A loop glycine, with no side chain to screen its backbone, sat beside the strands that formed this site on the HTH dtxR-type domain-containing protein from Robinsoniella. All structures and binding outcomes here were computed rather than measured, and may be mistaken.

Target sequence: MNRNDKNTDCKLTGKQYEYLQVLHKHLLNKERPGLRRLGEELSVNASTLSRFYGECVSKSILTEEYEFTPFGEDLLKDYRCKLAEISLWLQKEGMDSIRAEDQARCIIEACSEDVVQILRRLGILHRACDSLKASDKHVQTFNGRKLSDYLAVGDYDISFTFYREKDRIPGRISMANQAFRHPGNMICRKRDGYLELTALDVEMPVSHMADVSLRGRMQTMKYSEDGICKLARIKNNKVRIPLSAITFTYIQESNILQGTVLLTMTCNEEEAGMPESTAILVLYI

Starting minibinder: MEEEVKRFPEPLRKAAEFVLYAGERLLRIMYEDFGRLLDDEELVEVGVAIMMQQTRRQVERMTPEERERFIRFARRFLRRVMRRIRAEE

Computed backbone of the complex, before any changes:
């Protein structure tokens, strides 16, 4: 099975996931109950299950023999992980476990996949920040070299935004924000952790010329660390910024750990007269 | 404030130059994200803390007197920025 169905909306309801989970359970037990028996277990008409499983075959979730494809296995595993992570986050905020699971299902069903992934990442942050929450301090600020004191060592998908310079123009998000793939990848380690961003082709408007633009890709990136401008490593269109260059701020009422670092970038085709662009990179963990 | 910074001795001057270079940008982002949660003086103090972290190498080389001078300069600068932000509203 290939992953072409990932490019279409594979949004399933919580009930539809239940249909898949029950089928999966029986298959793991080497059982093949008929649709009537499954319908009785799920309190649904066999014809409803027949249509749904047939749709799953056409979407490459199931084979024609009603076995799970690798894509179907991944889909079900991903749903279970999303549900558990969001439910745990809600429970840590004081929600009882039964209600937390119900609300997590509602969130997953009602929101688009990209929104669910954003919420999932925020839930991981809340688990990692327990010691920050226990402090009496309203605000905490620290260097990213200490991030592993609060966030488990590992790889993370991290939300980020580039903000433009202080020119107070509406639309504070920099055009550089579109020059990189979202989310970013953050490697949290005891030492030498880093943020990795993947550069994309970008169209840059030529000022004072109607609707004329140039295509470019980031050529250099500099970051400020300890008051010193340093050149970031770029390899295979990936740029790495050490966590030691990033300052983290936690504000207790927000429950968000925010990282900031000042960046200066140039695009390729430097002979085209493209100037350095300064932005502030903000991480939302 | 640029002329004042030119007269600062090292390591104070380099730290203060960073405040001039990046301080307003950082404070405006903090205001956008946390202005509903923090008052102006709290935002300024967050800004000062970030400036201290971002210039840590210079700050570590400062005497206690130089460090206090740096903090007063950063606070004064960021208070001016905060007033500009409020005037724009």
């Amino acid at each position: 099975m290939n992953r072409n169905d990932k490019n279409t909306d594979c949004k399933l309801t919580g009930k539809q996931y239940e249909y898949l989970q029950v089928l999966h359970k029986h298959l793991l037990n080497k059982e093949r109950p008929g649709l009537r028996r499954l319908g009785e277990e799920l309190s649904v008409n066999a014809s409803t299950l027949s249509r749904f499983y047939g749709e799953c075959v056409s979407k490459s979730i199931l084979t024609e023999e009603y076995e799970f494809t690798p894509f179907g296995e991944d889909l079900l595993k991903d749903y279970r992980c999303k549900l558990a992570e969001i439910s745990l986050w809600l429970q840590k905020e004081g929600m009882d476990s039964i209600r937390a699971e119900d609300q997590a299902r509602c969130i997953i069903e009602a929101c688009s996949e990209d929104v669910v992934q954003i919420l999932r990442r925020l839930g991981i942050l809340h688990r990692a920040c327990d010691s920050l929450k226990a402090s009496d301090k309203h605000v905490q600020t620290f260097n990213g070299r200490k991030l592993s004191d609060y966030l488990a060592v590992g790889d993370y998908d991290i939300s980020f935004t580039f903000y433009r310079e202080k020119d107070r123009i509406p639309g504070r998000i920099s055009m550089a924000n579109q020059a990189f793939r979202h989310p970013g990848n953050m490697i949290c380690r005891k030492r030498d952790g880093y943020l990795e961003l993947t550069a994309l082709d970008v169209e840059m408007p030529v000022s004072h010329m109607a609707d004329v633009s140039l295509r470019g890709r980031m050529q250099t990136m500099k970051y400020s660390e300890d008051g010193i401008c340093k050149l970031a490593r770029i390899k295979n269109n990936k740029v790495r910024i050490p966590l030691s260059a990033i300052t983290f701020t936690y504000i207790q009422e927000s429950n968000i750990l925010q990282g900031t670092v000042l960046l200066t970038m140039t695009c390729n085709e430097e002979e085209a007269g493209m100037p350095e662009s300064t932005a502030i990179l903000v991480l939302y963990i | 404030m640029e002329e004042e910074v030119k007269r600062f001795p090292e390591p104070l001057r380099k730290a203060a130059e960073f405040v001039l270079y990046a301080g307003e940008r950082l404070l405006r982002i903090m205001y956008e994200d946390f202005g509903r949660l923090l008052d102006d003086e709290e935002l300024v103090e967050v800004g000062v803390a970030i400036m201290m972290q971002q210039t840590r190498r210079q700050v570590e080389r400062m005497t206690p007197e130089e460090r206090e001078r740096f903090i007063r300069f950063a606070r004064r600068f960021l208070r001016r920025v905060m007033r500009r932000i409020r005037a724009e509203e």

The binder had 89 residues, so every higher number below belongs to the target. Binder helix 2 lay across strand residues including L262, I280 and I251, while helix 3 met T247 and the loop carrying D226 and that glycine, G227. Each candidate was built from and compared with the reference, meaning the best design so far.

## Candidate 1: R25A/Q53H

With R25A/Q53H, the binder was predicted to grip the target far less well. R25, on helix 2, had formed a salt bridge with E165 and rested against I280, while Q53, on helix 3, had touched F142, N143 and T247. Alanine cannot keep such a bridge, and histidine substitutes a rigid ring for a flexible amide. No reliable complex emerged to show which mattered more.

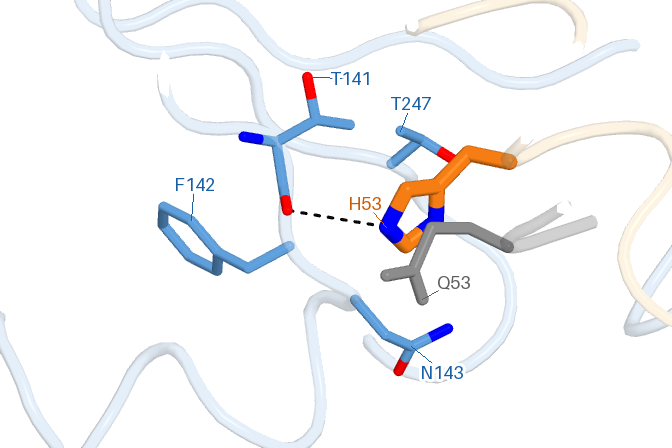
Q53H near target F142, N143 and T247, with the old side chain gray, the new one orange and target residues blue. Here and below, any dashes link polar atoms that lie close in one sampled model; the text follows the consensus of the predictions, so the two can differ.

## Candidate 2: F18S/I29W

My read on the prediction for F18S/I29W was a large loss in affinity. On helix 2, F18 had leaned on G227, and I29 had nestled among Y163, I280 and V282. The altered binder could not be placed confidently. Serine may have offered too little nonpolar surface, or tryptophan too much bulk.

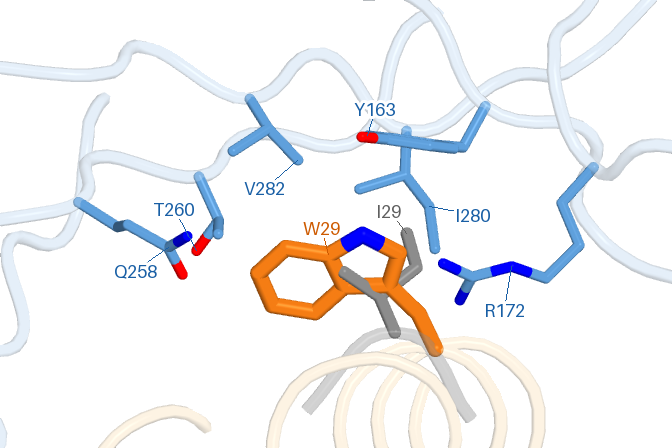
I29W among target Y163, I280 and V282.

## Candidate 3: D33Y/R56W

In silico, D33Y/R56W lowered affinity for the target. D33 had hydrogen-bonded to Q258, and R56 had paired with the negative D226, despite lying near the positive R145. Both swaps traded a charge for a large ring, which plausibly disrupted these polar links, although the new arrangement remained uncertain.

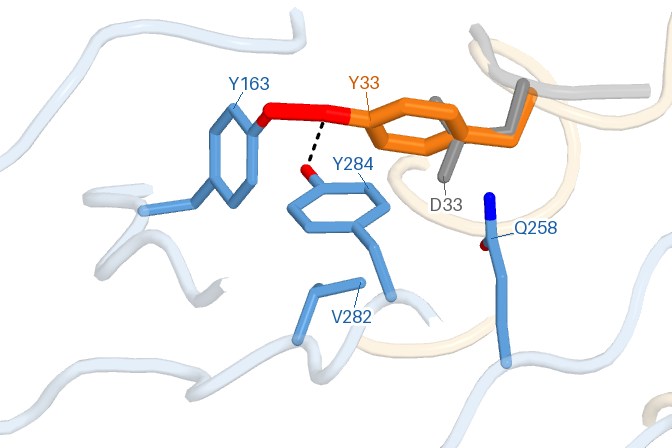
D33Y beside target Q258, V282 and Y284.

## Candidate 4: Y21D/R56Y

With Y21D/R56Y, the modelled grip was weaker. Y21 had covered L262, a greasy partner poorly suited to aspartate, and tyrosine at 56 could not reproduce the salt bridge to D226. Either swap could have been responsible, and there was no trustworthy bound structure to consult.

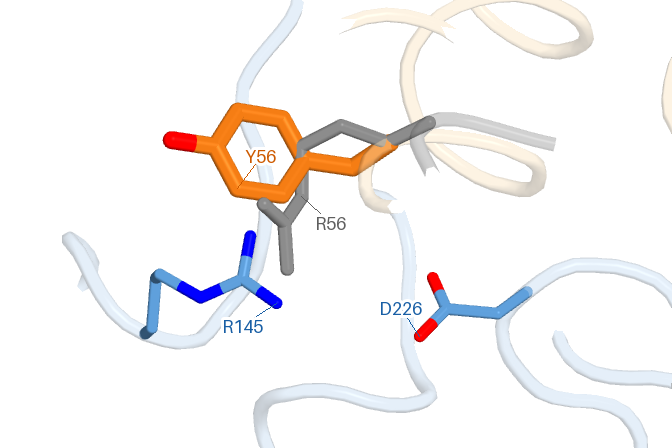
R56Y near target R145 and D226.

## Candidate 5: R25L/Q58H

I read the computed result for R25L/Q58H as a probable gain in affinity. L25 gave up arginine's salt bridge but still touched E165 and I280, and added Y163 and R164. H58 hydrogen-bonded to the backbone of G227, where glutamine had bonded to that of D226. Elsewhere, F18 met L262, Y21 met T278 and D33 met Y284, while Q54 lost its backbone bond to D226.

Compact nonpolar packing may have suited position 25 better than a charge pair, but neither swap was tested alone. Both were carried forward in the new reference.

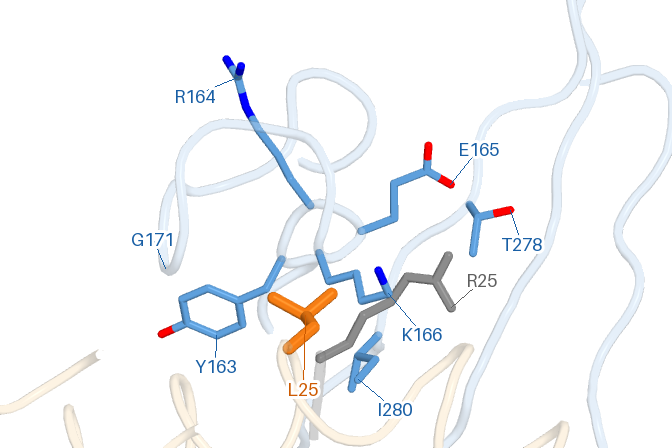
R25L beside target Y163, R164, E165 and I280.

## Candidate 6: Q54R/R56E

In silico, Q54R/R56E cut affinity sharply. Q54 had linked helix 3 to the backbones of G227 and T260 through hydrogen bonds, and R56 had bridged to D226. No dependable placement was found. Arginine may have been awkward at 54, while glutamate at 56 would have faced a like charge in D226, whatever attraction R145 offered.

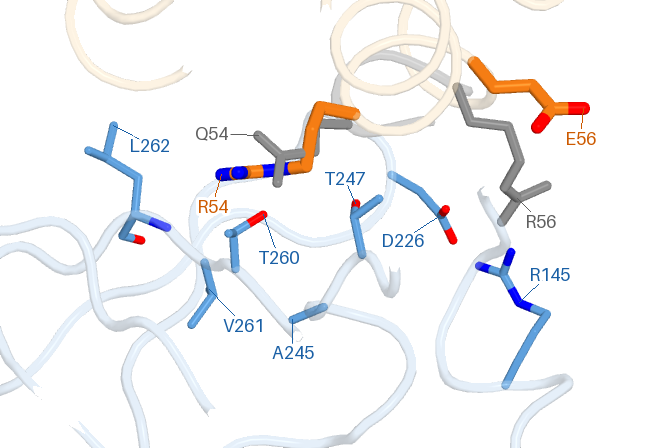
Q54R/R56E with target R145, D226, T247 and T260.

## Candidate 7: F34T/Q54H

With F34T/Q54H, the binder was expected to hold the target much more loosely. F34 had pressed against I251 and Q258, a surface that the smaller threonine would struggle to cover. Histidine at 54 would also present its hydrogen-bonding atoms differently from glutamine. These remained inferences, since the binding geometry was unresolved.

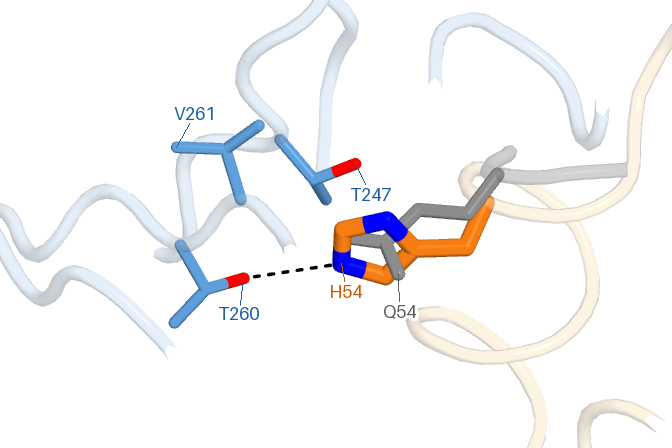
Q54H near target T247, T260 and V261.

## Candidate 8: T55A/H58N

My read on T55A/H58N was a large predicted loss in affinity. T55 had only grazed D226 and G227, and A55 made no consistent contact. N58 merely brushed the same loop, without histidine's hydrogen bond to the G227 backbone. Losing that bond was a plausible cause, though T55A could have contributed. A new contact between E32 and P170 evidently did not compensate.

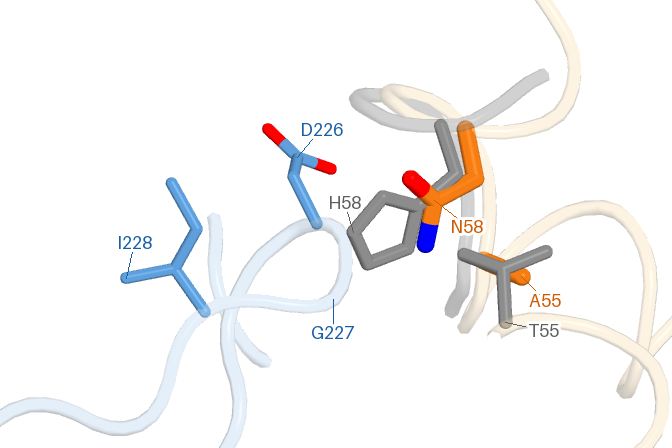
T55A/H58N beside target D226, G227 and I228.

## Candidate 9: L25P

In silico, L25P reduced affinity. Proline kept leucine's contacts with E165 and I280 but lost Y163 and R164. Along the same helix, F18 left L262 and Y21 left T278, and contacts on helix 3 shifted too. Proline lacks the backbone hydrogen that a helix relies on, so it may have distorted helix 2 as well as covering less surface.

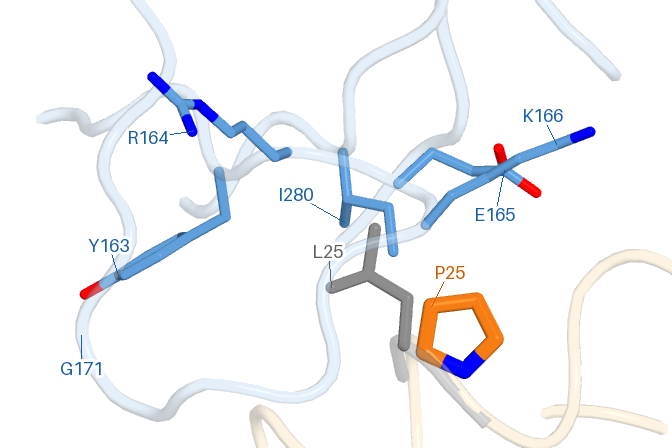
L25P near target Y163, R164, E165 and I280.

## Candidate 10: L37Y

With L37Y, the binder was predicted to grip better. Tyrosine lay against E253 and S254, just as leucine had. Elsewhere, Q54 settled against T247, and R57 came near the similarly charged K230. The unchanged partners at 37 left the gain unexplained, although a broad ring with a hydroxyl may have suited this polar patch better. This candidate became the reference.

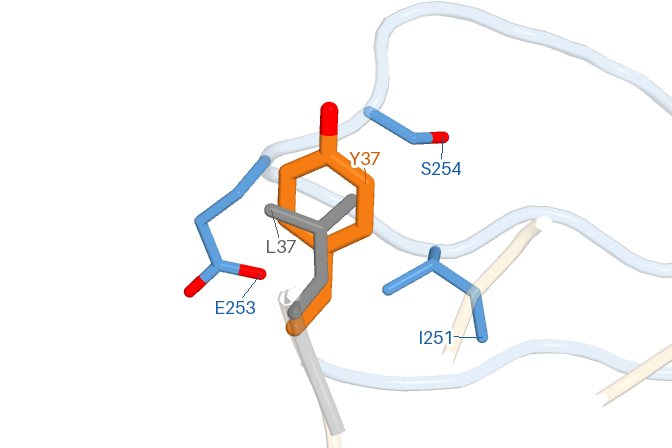
L37Y beside target I251, E253 and S254.

## Candidate 11: F34Y/R56W

I took the prediction for F34Y/R56W to mean a steep drop in affinity. F34 had been surrounded by T249, I251, S254 and Q258, where an added hydroxyl might have lacked room. Tryptophan at 56 again removed the charge that paired with D226. With no credible model of the complex, the two effects could not be separated.

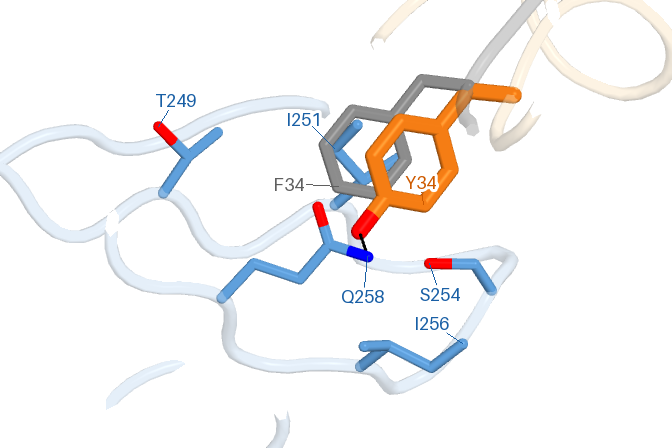
F34Y among target T249, I251, S254, I256 and Q258.

## Candidate 12: Q54R

In silico, Q54R alone greatly lowered affinity. Arginine preserved the hydrogen bonds to G227, T247 and T260, and even added bonds to the backbones of S224 and A245. However, it no longer fitted closely against T247, and Y21 lost its packing with T278. The contacts hardly explained so large a fall. Perhaps accommodating a longer, charged side chain cost more than the extra bonds repaid.

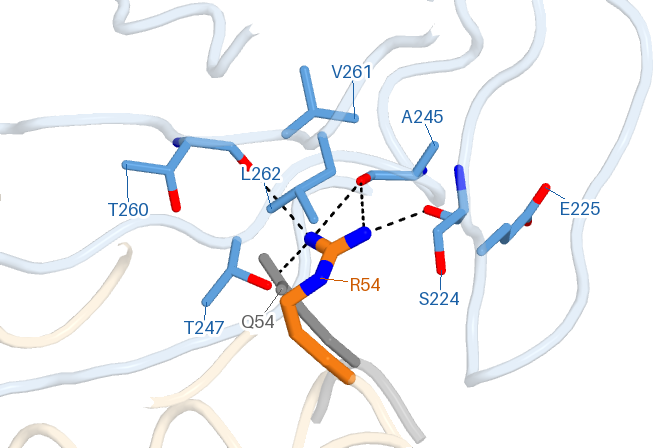
Q54R with target S224, A245, T247 and T260.

## Candidate 13: I29V

With I29V, the computed grip was about the same. Valine, one carbon smaller, retained Y163 and V282 but no longer reached I280. E24 gained a salt bridge with R168 and L25 touched A279, while Y21 parted from E165 and A49 from T141. The position apparently tolerated a small trim, and the reference kept isoleucine.

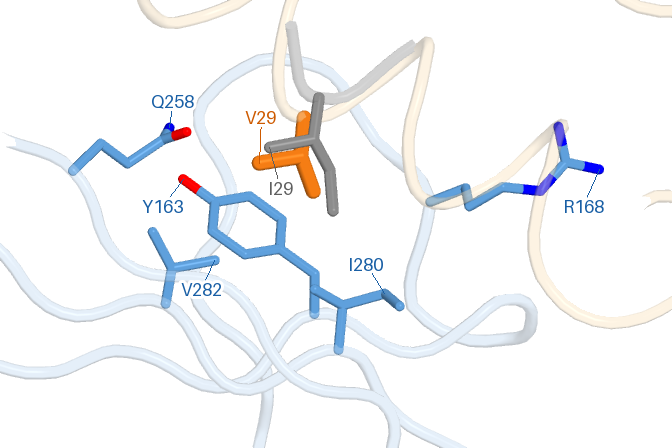
I29V among target Y163, I280 and V282.

## Candidate 14: Y21N/L25Y

My read on Y21N/L25Y was a major loss in modelled affinity. Y21 had lain against E165, L262 and T278 and hydrogen-bonded to T278, whereas N21 only skimmed E165 and L262. Y25 kept E165 but lost leucine's contacts with R164 and I280, so a larger residue did not bring more contact. Thinner packing at either position could have outweighed a new salt bridge between E32 and R172.

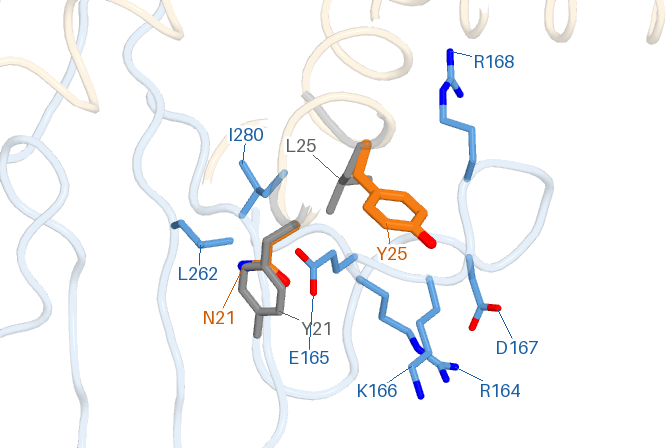
Y21N/L25Y near target R164, E165, L262 and I280.

## Candidate 15: V46A/I50V

In silico, V46A/I50V raised affinity. Both swaps shortened side chains on helix 3. A46 scarcely reached V139, which valine had rested on, while V50 stayed against T247. On helix 2, F34 gained I256 and M30 lost Q258. The smaller residues may have let the helices seat differently, but the local contacts gave no clear explanation. The pair entered the reference together.

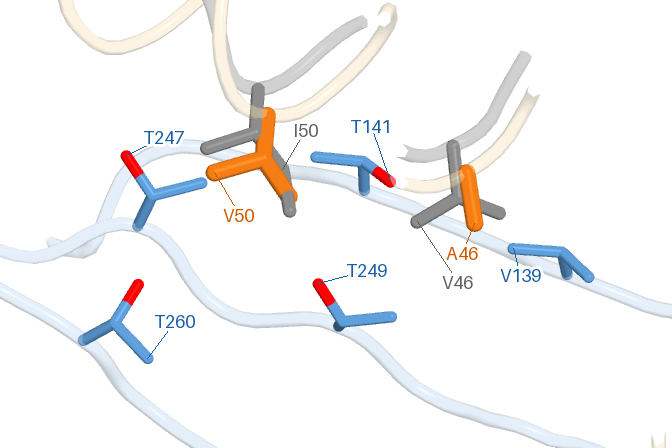
V46A/I50V beside target V139, T141 and T247.

## Candidate 16: L38M/T55I

With L38M/T55I, the predicted grip was far weaker. L38, in a binder loop, had contacted H138 and I251, and methionine kept only I251. I55 pressed on G227, which threonine had only grazed, while R56 lost its backbone bond to D226 and A49 lost T141. Extra bulk at 55 may have nudged helix 3 away, though the loop swap could equally have mattered.

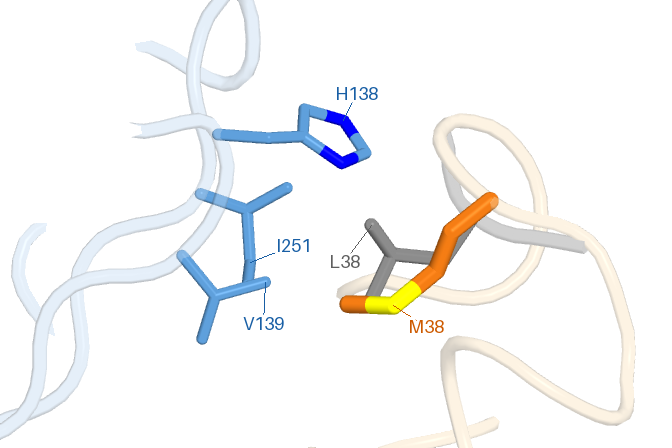
L38M near target H138, V139 and I251.

## The resulting design

Candidate 15 was the best overall. It carried R25L/L37Y/V46A/I50V/Q58H and was predicted to bind far better than the start, with a confidently modelled interface.

Final sequence: MEEEVKRFPEPLRKAAEFVLYAGELLLRIMYEDFGRYLDDEELVEAGVAVMMQQTRRHVERMTPEERERFIRFARRFLRRVMRRIRAEE

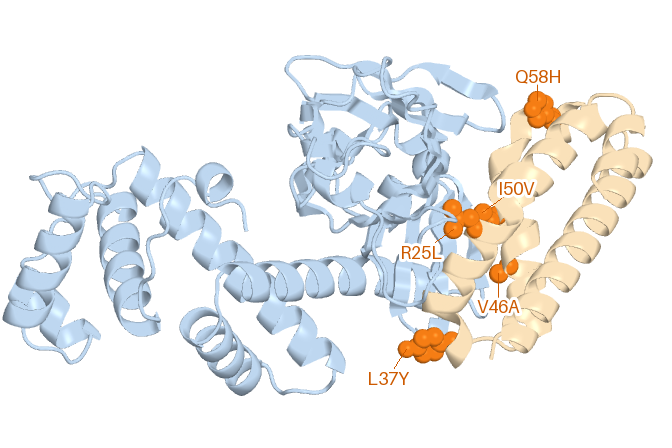
The whole final complex, with the target pale blue, the binder pale orange and side chains that differ from the start as orange spheres.

On binder helix 2, the predictions favored a largely nonpolar face matched to the target's strands: tyrosine at 21 over L262 and T278, leucine at 25 against I280, isoleucine or valine at 29 by Y163 and V282, and phenylalanine at 34 by I251. Polar groups accompanied that face, with D33 bonding to Q258 and Y284, and tyrosine preferred to leucine at 37. L38 continued the packing into the loop.

On helix 3, they favored small residues at 46 and 50, as a pair, followed by polar ones: glutamine at 54 bonding to T247, T260 and G227, arginine at 56 facing D226, and histidine at 58 reaching the G227 backbone. The clearest things to avoid were proline at 25 and arginine at 54, each tested alone. Evidence from paired swaps also argued, less directly, against shrinking the aromatic residues, adding bulk at 29 or 55, and giving up the positive charge at 56.